The starting design was an 88-residue helical minibinder set against the YchJ-like middle NTF2-like domain-containing protein of Arachnia propionica. No binding was measured; every structure and effect described here is a computed prediction.

Target: MSEACHCDTGRPFDRCCGPILDGSRPAATALALMRSRYTAYVLRDEAYLLASWYPETRPERIDFGGARWTGLVVKDRTDGRAWDRAGSVGLVAHYEEDGEARVLQEVSYFIQEDQRWYYLEGVHGPFGAE

Starting design: SKILKRYLSYKSDIKLLEKNNSKKLSKPKHKELVRQAKATIKNLNKYIKLAKKQPISSKKEIDDLFDDPEFIEQAEEVIKKLKKAIKQ

A model of the two together, with the target as the first chain:
Amino acid sequence: MSEACHCDTGRPFDRCCGPILDGSRPAATALALMRSRYTAYVLRDEAYLLASWYPETRPERIDFGGARWTGLVVKDRTDGRAWDRAGSVGLVAHYEEDGEARVLQEVSYFIQEDQRWYYLEGVHGPFGAE
Amino acid sequence: SKILKRYLSYKSDIKLLEKNNSKKLSKPKHKELVRQAKATIKNLNKYIKLAKKQPISSKKEIDDLFDDPEFIEQAEEVIKKLKKAIKQ
């Protein structure tokens, strides 16, 4: 049994974000994509973050900075199911930076095109926020 | 953003098809909506097959796999509604 997933679902990594990150299983929902992208920030997986970003809003590269992500809390979600074309997830991400505990609040927006969920943009956060 | 508001207006294949059927929107838009709905049906059937390969005692694991309570039941209902909307 693998270690607990970084996205704090309580499930093993191999039964949560792992298969999504390695491409063996698609993210079926916006929430699943959001969790996989959070885990990718923990693991500093730039290729996955760029590949899962909507091409029209995708940055050229990811600035990971000095943040060490320490937890994820999903606050709410709107739509984003396998049969939807768009969805959003409200989240709180905890991190440490310069020895200080900090919190990021974000509403992340997602769209599904060609049966793949993509991250579109977030409001108020270091993750590709304006 | 204006881009975000535009994308959020297209929340559901079912609602888009039903609106198009009642409003008689352009033929190219209708054809594209039908194509998208058929692709959604195919994709949902793929997820349903994936879920049915799990052990029977794993209903919780299936729901957890999709982060979506009652995923199979809801996906089957969506497929039924999409097929009906395509025929109209």

The binder's third and fifth helices met target A82 and W83 through L44 and F71, with Y47 reaching target P26, A28 and A82. Binder L50 and L65 lay against target R25, and D67, in a loop, formed salt bridges with target R11 and R35. Near the binder's N terminus, L4 and Y7 touched target Y109 and L120, respectively. Each step mutated the best design so far, called the reference, and was judged against it.

According to the structural model, L50M increased binding to the target. Like the leucine, the third-helix methionine rested against target R25, and its flexible chain may have fitted the arginine's aliphatic stem better. Binder Q36 also reached target R85, while the salt bridges of binder D67 disappeared. This variant became the reference.

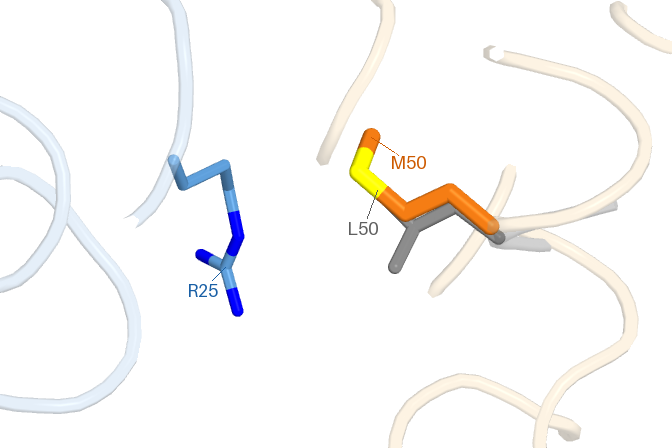
L50M beside target R25, with the old side chain in gray, the new one in orange and the target's residues in blue. Dashes in these pictures mark polar contacts in a single prediction; a bond that most other predictions lack is treated as absent in the text.

I3K+K46Q+F66L+D67Y probably impaired binding, the prediction suggested. In the first helix, K3 kept target T57 but lost L120, a natural partner for isoleucine. Binder D67 had hydrogen-bonded to target T29 and R77 and touched L31, whereas tyrosine found no lasting partner. Binder L66 still met target A28, and Q46 gave up only a marginal contact. The losses at positions 3 and 67 were plausible causes, but could not be separated.

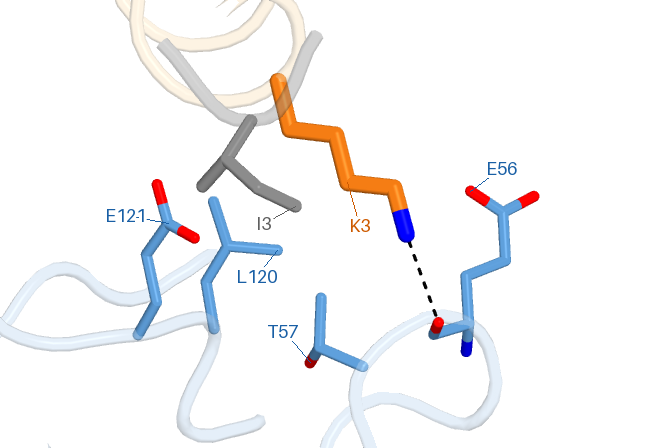
I3K with target E56, T57, L120 and E121.

With L44I engineered into the binder, the target was expected to find it a looser partner. The third-helix leucine had spanned target A82 and W83; isoleucine reached only W83, and binder F71 also lost A82. Since the two residues are about equally hydrophobic, shape probably mattered, with branching nearer the backbone suiting the site less well.

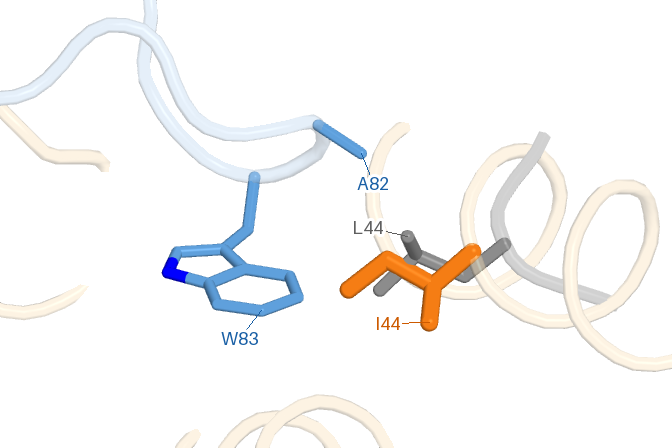
L44I with target A82 and W83.

In the model, K11R+I14V+E18R+F71W greatly decreased binding. Binder R11 preserved the lysine's salt bridge to target D79, and positions 14 and 18, also in the second helix, remained off the interface. F71 had covered target A82 and W83, but tryptophan only grazed W83, while binder Y47 and M50 lost contacts too. The larger ring may have disrupted the shared hydrophobic patch, although it was not tested alone.

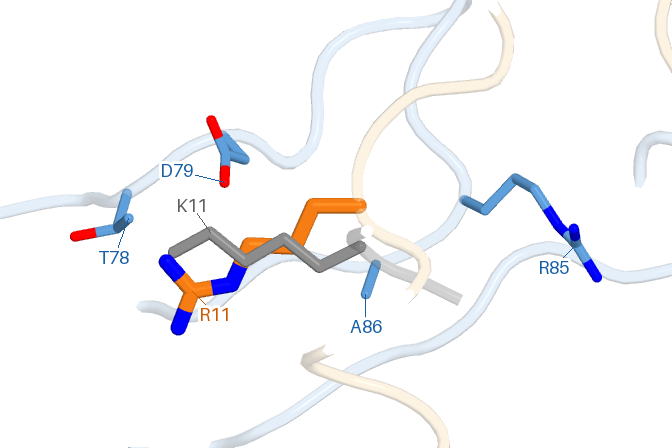
K11R with target T78, D79, R85 and A86.

L44E was predicted to impair binding severely. Glutamate retained target A82 but lost W83, and binder F71 again slipped off A82. A carboxylate is costly to remove from water and was probably a poor substitute for leucine against the indole ring.

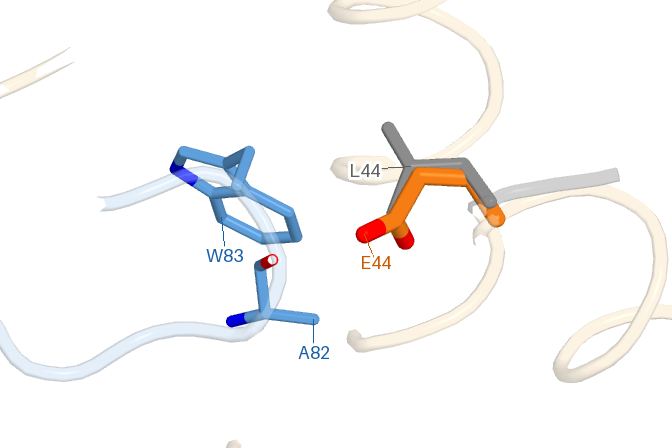
L44E with target A82 and W83.

Given K11Y+Y47F+I56F+D67Q, the binder was modelled as a looser partner. Its Y11 forfeited the salt bridge to target D79, and F47 kept target P26 and A28 but lost A82. There were gains as well: binder F56 reached target R15 from a loop, and Q67 touched target L31 and A32 and hydrogen-bonded to R35. These additions evidently did not make up for the cost of the set.

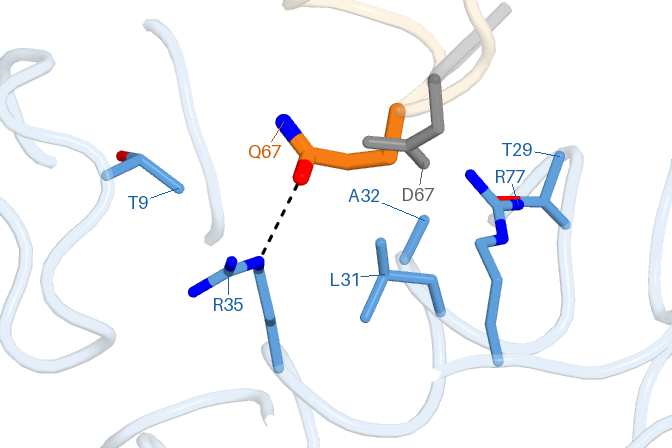
D67Q with target T9, T29, L31, A32, R35 and R77.

According to the model, K11N+E18Y+E61I+D67T decreased binding. Binder N11 replaced the salt bridge to target D79 with hydrogen bonds to D79 and the A86 backbone. In the fourth helix, I61 gained target R11, but binder D64 lost it. Binder T67 surrendered the aspartate's contacts, and Y18 made none. Removing charges from a binder facing so many charged residues may have contributed.

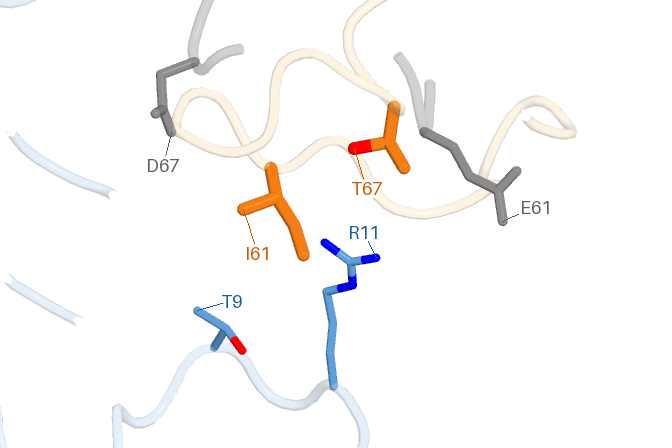
D67T and E61I with target T9 and R11, the old binder laid onto the new pose.

Y7D probably made no difference to predicted binding. In the reference, this loop tyrosine lay against target A86, G87 and Y109. Aspartate lost those contacts and came near the like charge of target D79, while binder L8 formed a backbone hydrogen bond with target R85. The segment may have compensated by settling differently. The tyrosine was retained.

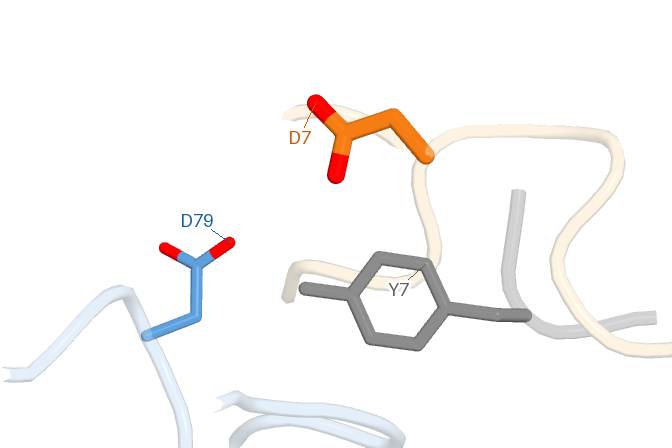
Y7D near target D79, the old binder laid onto the new pose.

Once L44G+D64E+F66Y+A75G was built in, the target was expected to find the binder a far looser partner. Glycine at binder position 44 abandoned target A82 and W83, and at 75 it scarcely reached W83. Binder E64 weakened the contact with target R11, while Y66 stayed on target A28. Stripping side chains from around W83 was the likeliest cause, and glycines can also destabilize helices.

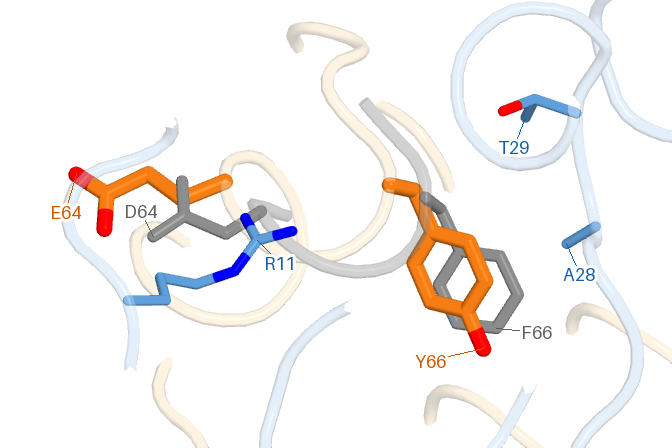
F66Y and D64E with target R11, A28 and T29.

The model indicated that N45T+D64E decreased binding. Binder position 45 had no regular contact before or after. In the fourth helix, D64 had rested against target R11, whereas E64 met it through a backbone hydrogen bond. These small differences did not clearly explain the result.

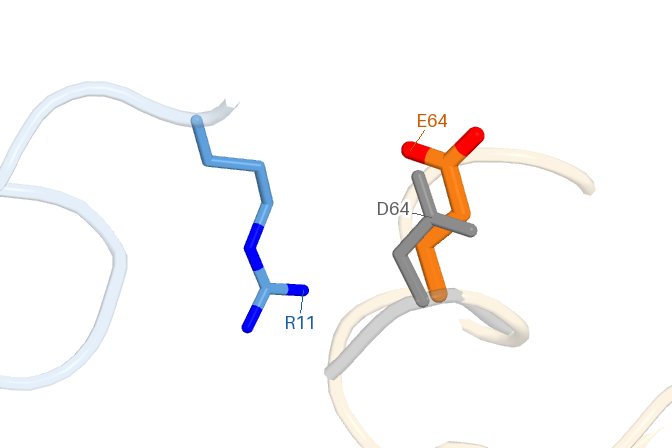
D64E with target R11.

Y47Q probably impaired binding, judging by the prediction. The third-helix tyrosine had bridged target P26, A28 and A82; glutamine lost the proline and only brushed the alanines. Such small nonpolar residues appeared to need a broad ring to cover them.

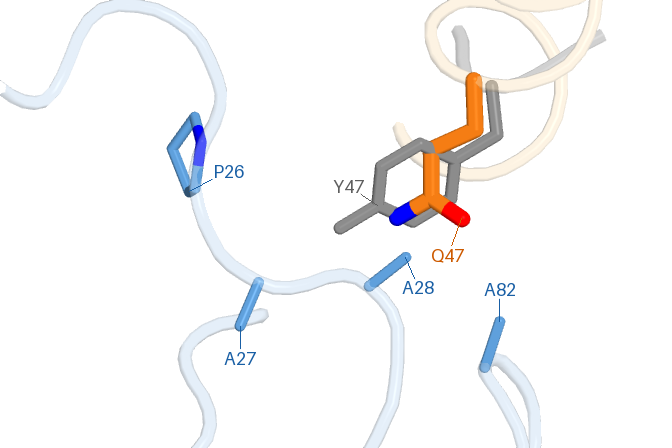
Y47Q with target P26, A27, A28 and A82.

Carrying Y10F+Q74N, the binder was predicted to be a tighter partner. In its second helix, F10 kept target R85 but gave up I111 and the hydrogen bond to E113. In its fifth, the shorter N74 remained against target W83. Binder D67 exchanged a backbone hydrogen bond with target R77 for a salt bridge. The contacts offered no clear reason for the gain, and both mutations entered the reference.

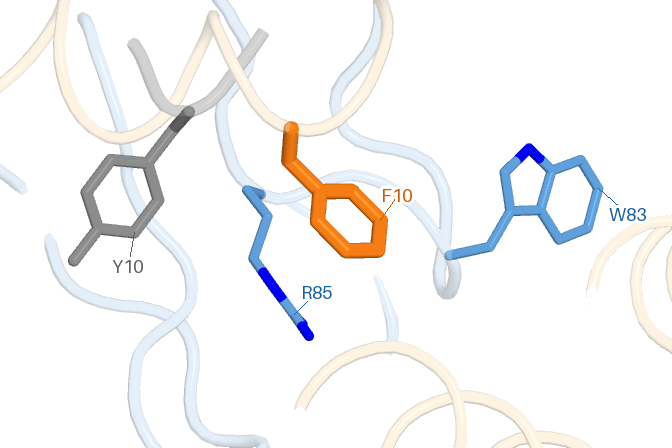
Y10F with target W83 and R85, the old binder laid onto the new pose.

According to the model, Y7F left binding essentially unaffected. Binder Y7 by now lay along target R85, I111, Q112 and E113, hydrogen-bonding to the glutamate, and phenylalanine kept only I111. As with Y7D, the tyrosine's contacts seemed dispensable, and the reference stood.

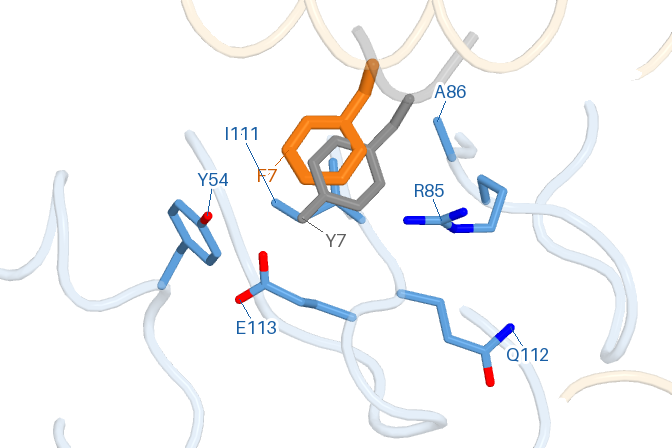
Y7F with target Y54, R85, A86, I111, Q112 and E113.

Y47F+E61D+F71Y+N74R was predicted to impair binding greatly. Binder F47 and Y71 both lost target A82, and the shorter D61 no longer formed the glutamate's salt bridge with target R15. Binder R74 still touched target W83 but brought a positive charge close to target R81. Any of these changes could have contributed.

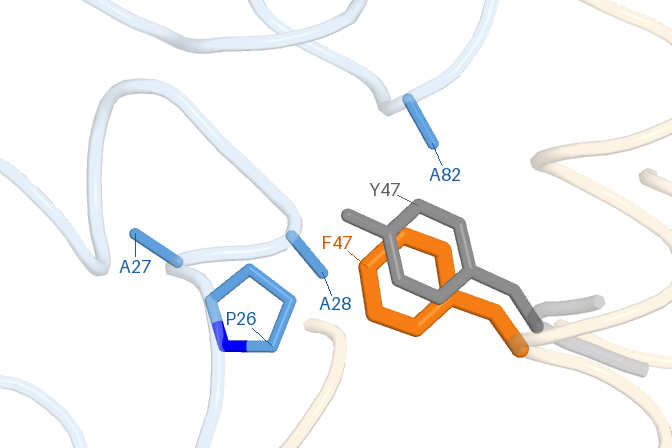
Y47F with target P26, A27, A28 and A82.

With L65K+N74Q, the target was expected to find the binder a much looser partner. The fourth-helix leucine had leaned on target R25; lysine made no lasting contact, and neighboring binder D64 lost its salt bridge to target R11. Binder Q74 still met target W83 and merely restored the original residue. Suspicion therefore fell mainly on placing a cation beside an arginine-rich surface.

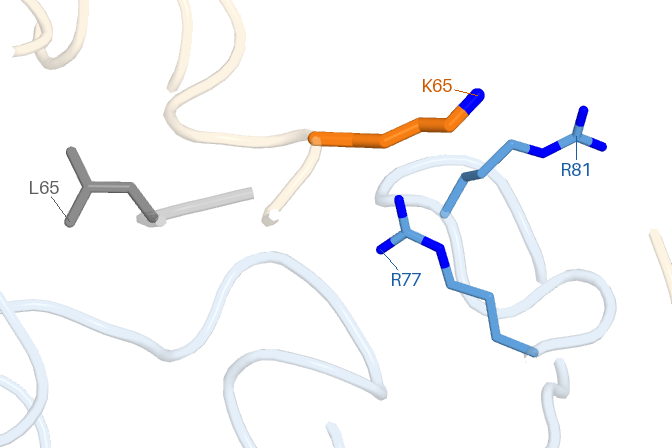
L65K with target R77 and R81, the old binder laid onto the new pose.

In the structural model, L8F left binding about the same. The loop leucine had touched target A86, whereas phenylalanine only skimmed target Y109, and binder L4 picked up target E121. The extra bulk apparently found no pocket to fill, and it was not carried forward.

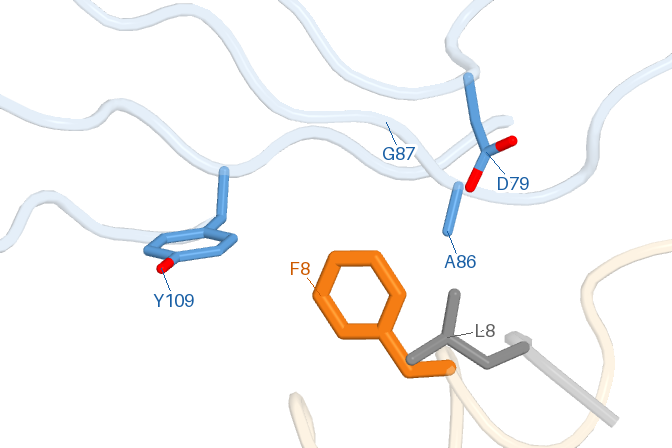
L8F with target D79, A86, G87 and Y109.

D68F probably impaired binding, according to the prediction. The loop aspartate had hardly reached target W83, while phenylalanine lay against both R81 and W83. However, binder A75 lost W83, and the salt bridges from binder D64 to target R11 and from D67 to target R77 broke, although D67 gained one with target R35. The ring may have won its place at its neighbors' expense.

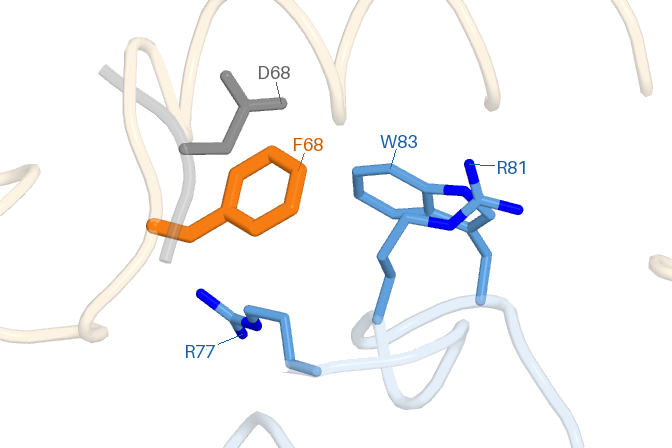
D68F with target R77, R81 and W83.

When L8P+Q36Y+A39S+N43Q was introduced, the binder was modelled as a tighter partner. Its P8 exchanged target A86 for R85, and Y36, in the third helix, lay against the same arginine where glutamine had hydrogen-bonded. Binder S39 remained marginal, while the longer Q43 added a hydrogen bond to the backbone of target Q115. Binder F10 shifted from target R85 to W83. Better coverage of these residues may explain the gain, though no mutation was isolated. All four joined the reference.

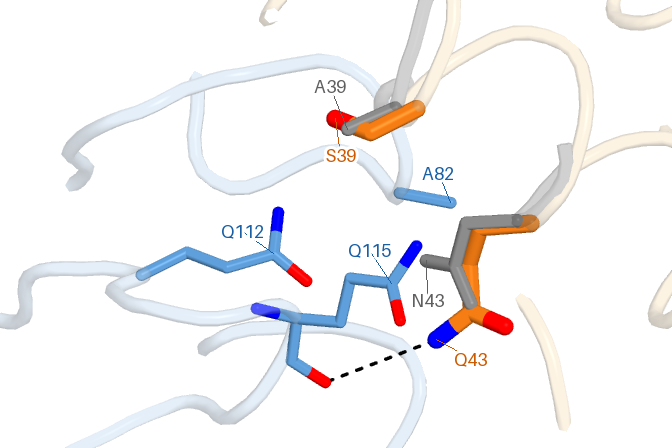
N43Q and A39S with target A82, Q112 and Q115.

According to the model, Q43K left binding effectively unchanged. Lysine traded the bond to the target Q115 backbone for hydrogen bonds to target Q112, Q115 and the A82 backbone, while binder L44 and F71 lost A82. Polar gains and nonpolar losses may have cancelled, and glutamine stayed.

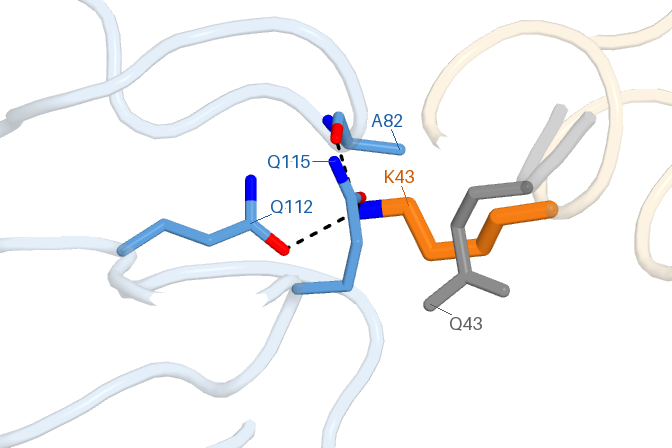
Q43K with target A82, Q112 and Q115.

The best design overall carried L8P+Y10F+Q36Y+A39S+N43Q+L50M+Q74N. It was predicted to bind far better than the starting design, with a confidently modelled interface.

Final design: SKILKRYPSFKSDIKLLEKNNSKKLSKPKHKELVRYAKSTIKQLNKYIKMAKKQPISSKKEIDDLFDDPEFIENAEEVIKKLKKAIKQ

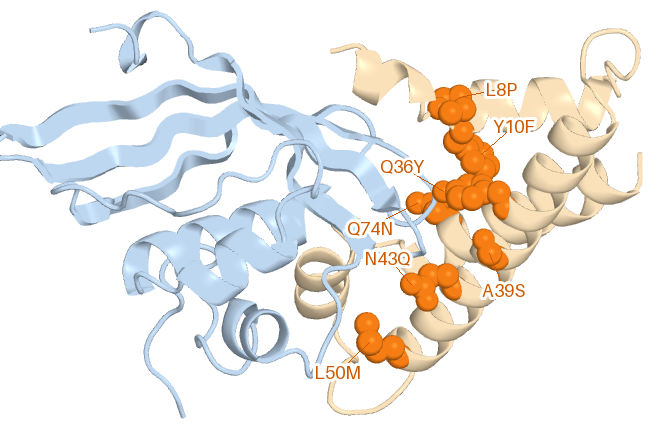
The whole final complex, with the target in pale blue, the binder in pale orange and the side chains that differ from the start as orange spheres.

The predictions favored a closely fitted nonpolar center over target P26, A28, A82 and W83. The clearest preferences were for leucine at binder position 44, tyrosine over glutamine at 47, and methionine over leucine at 50, against target R25. Evidence from combined mutations also supported keeping binder F71 and L65, adopting F10 with N74, and pairing P8 and Y36 with target R85 and a long polar residue at binder position 43 with target Q115. Binder E61, D64 and D67 supplied negative charge opposite target R11, R15 and R77, and every set that replaced one fared worse, while binder positions 7 and 8 were tolerant. The predictions argued against charge or altered branching at binder position 44 and a bulky ring at 68 and, less directly, against glycines around target W83, larger rings at binder position 71, and positive charges facing the target's arginines.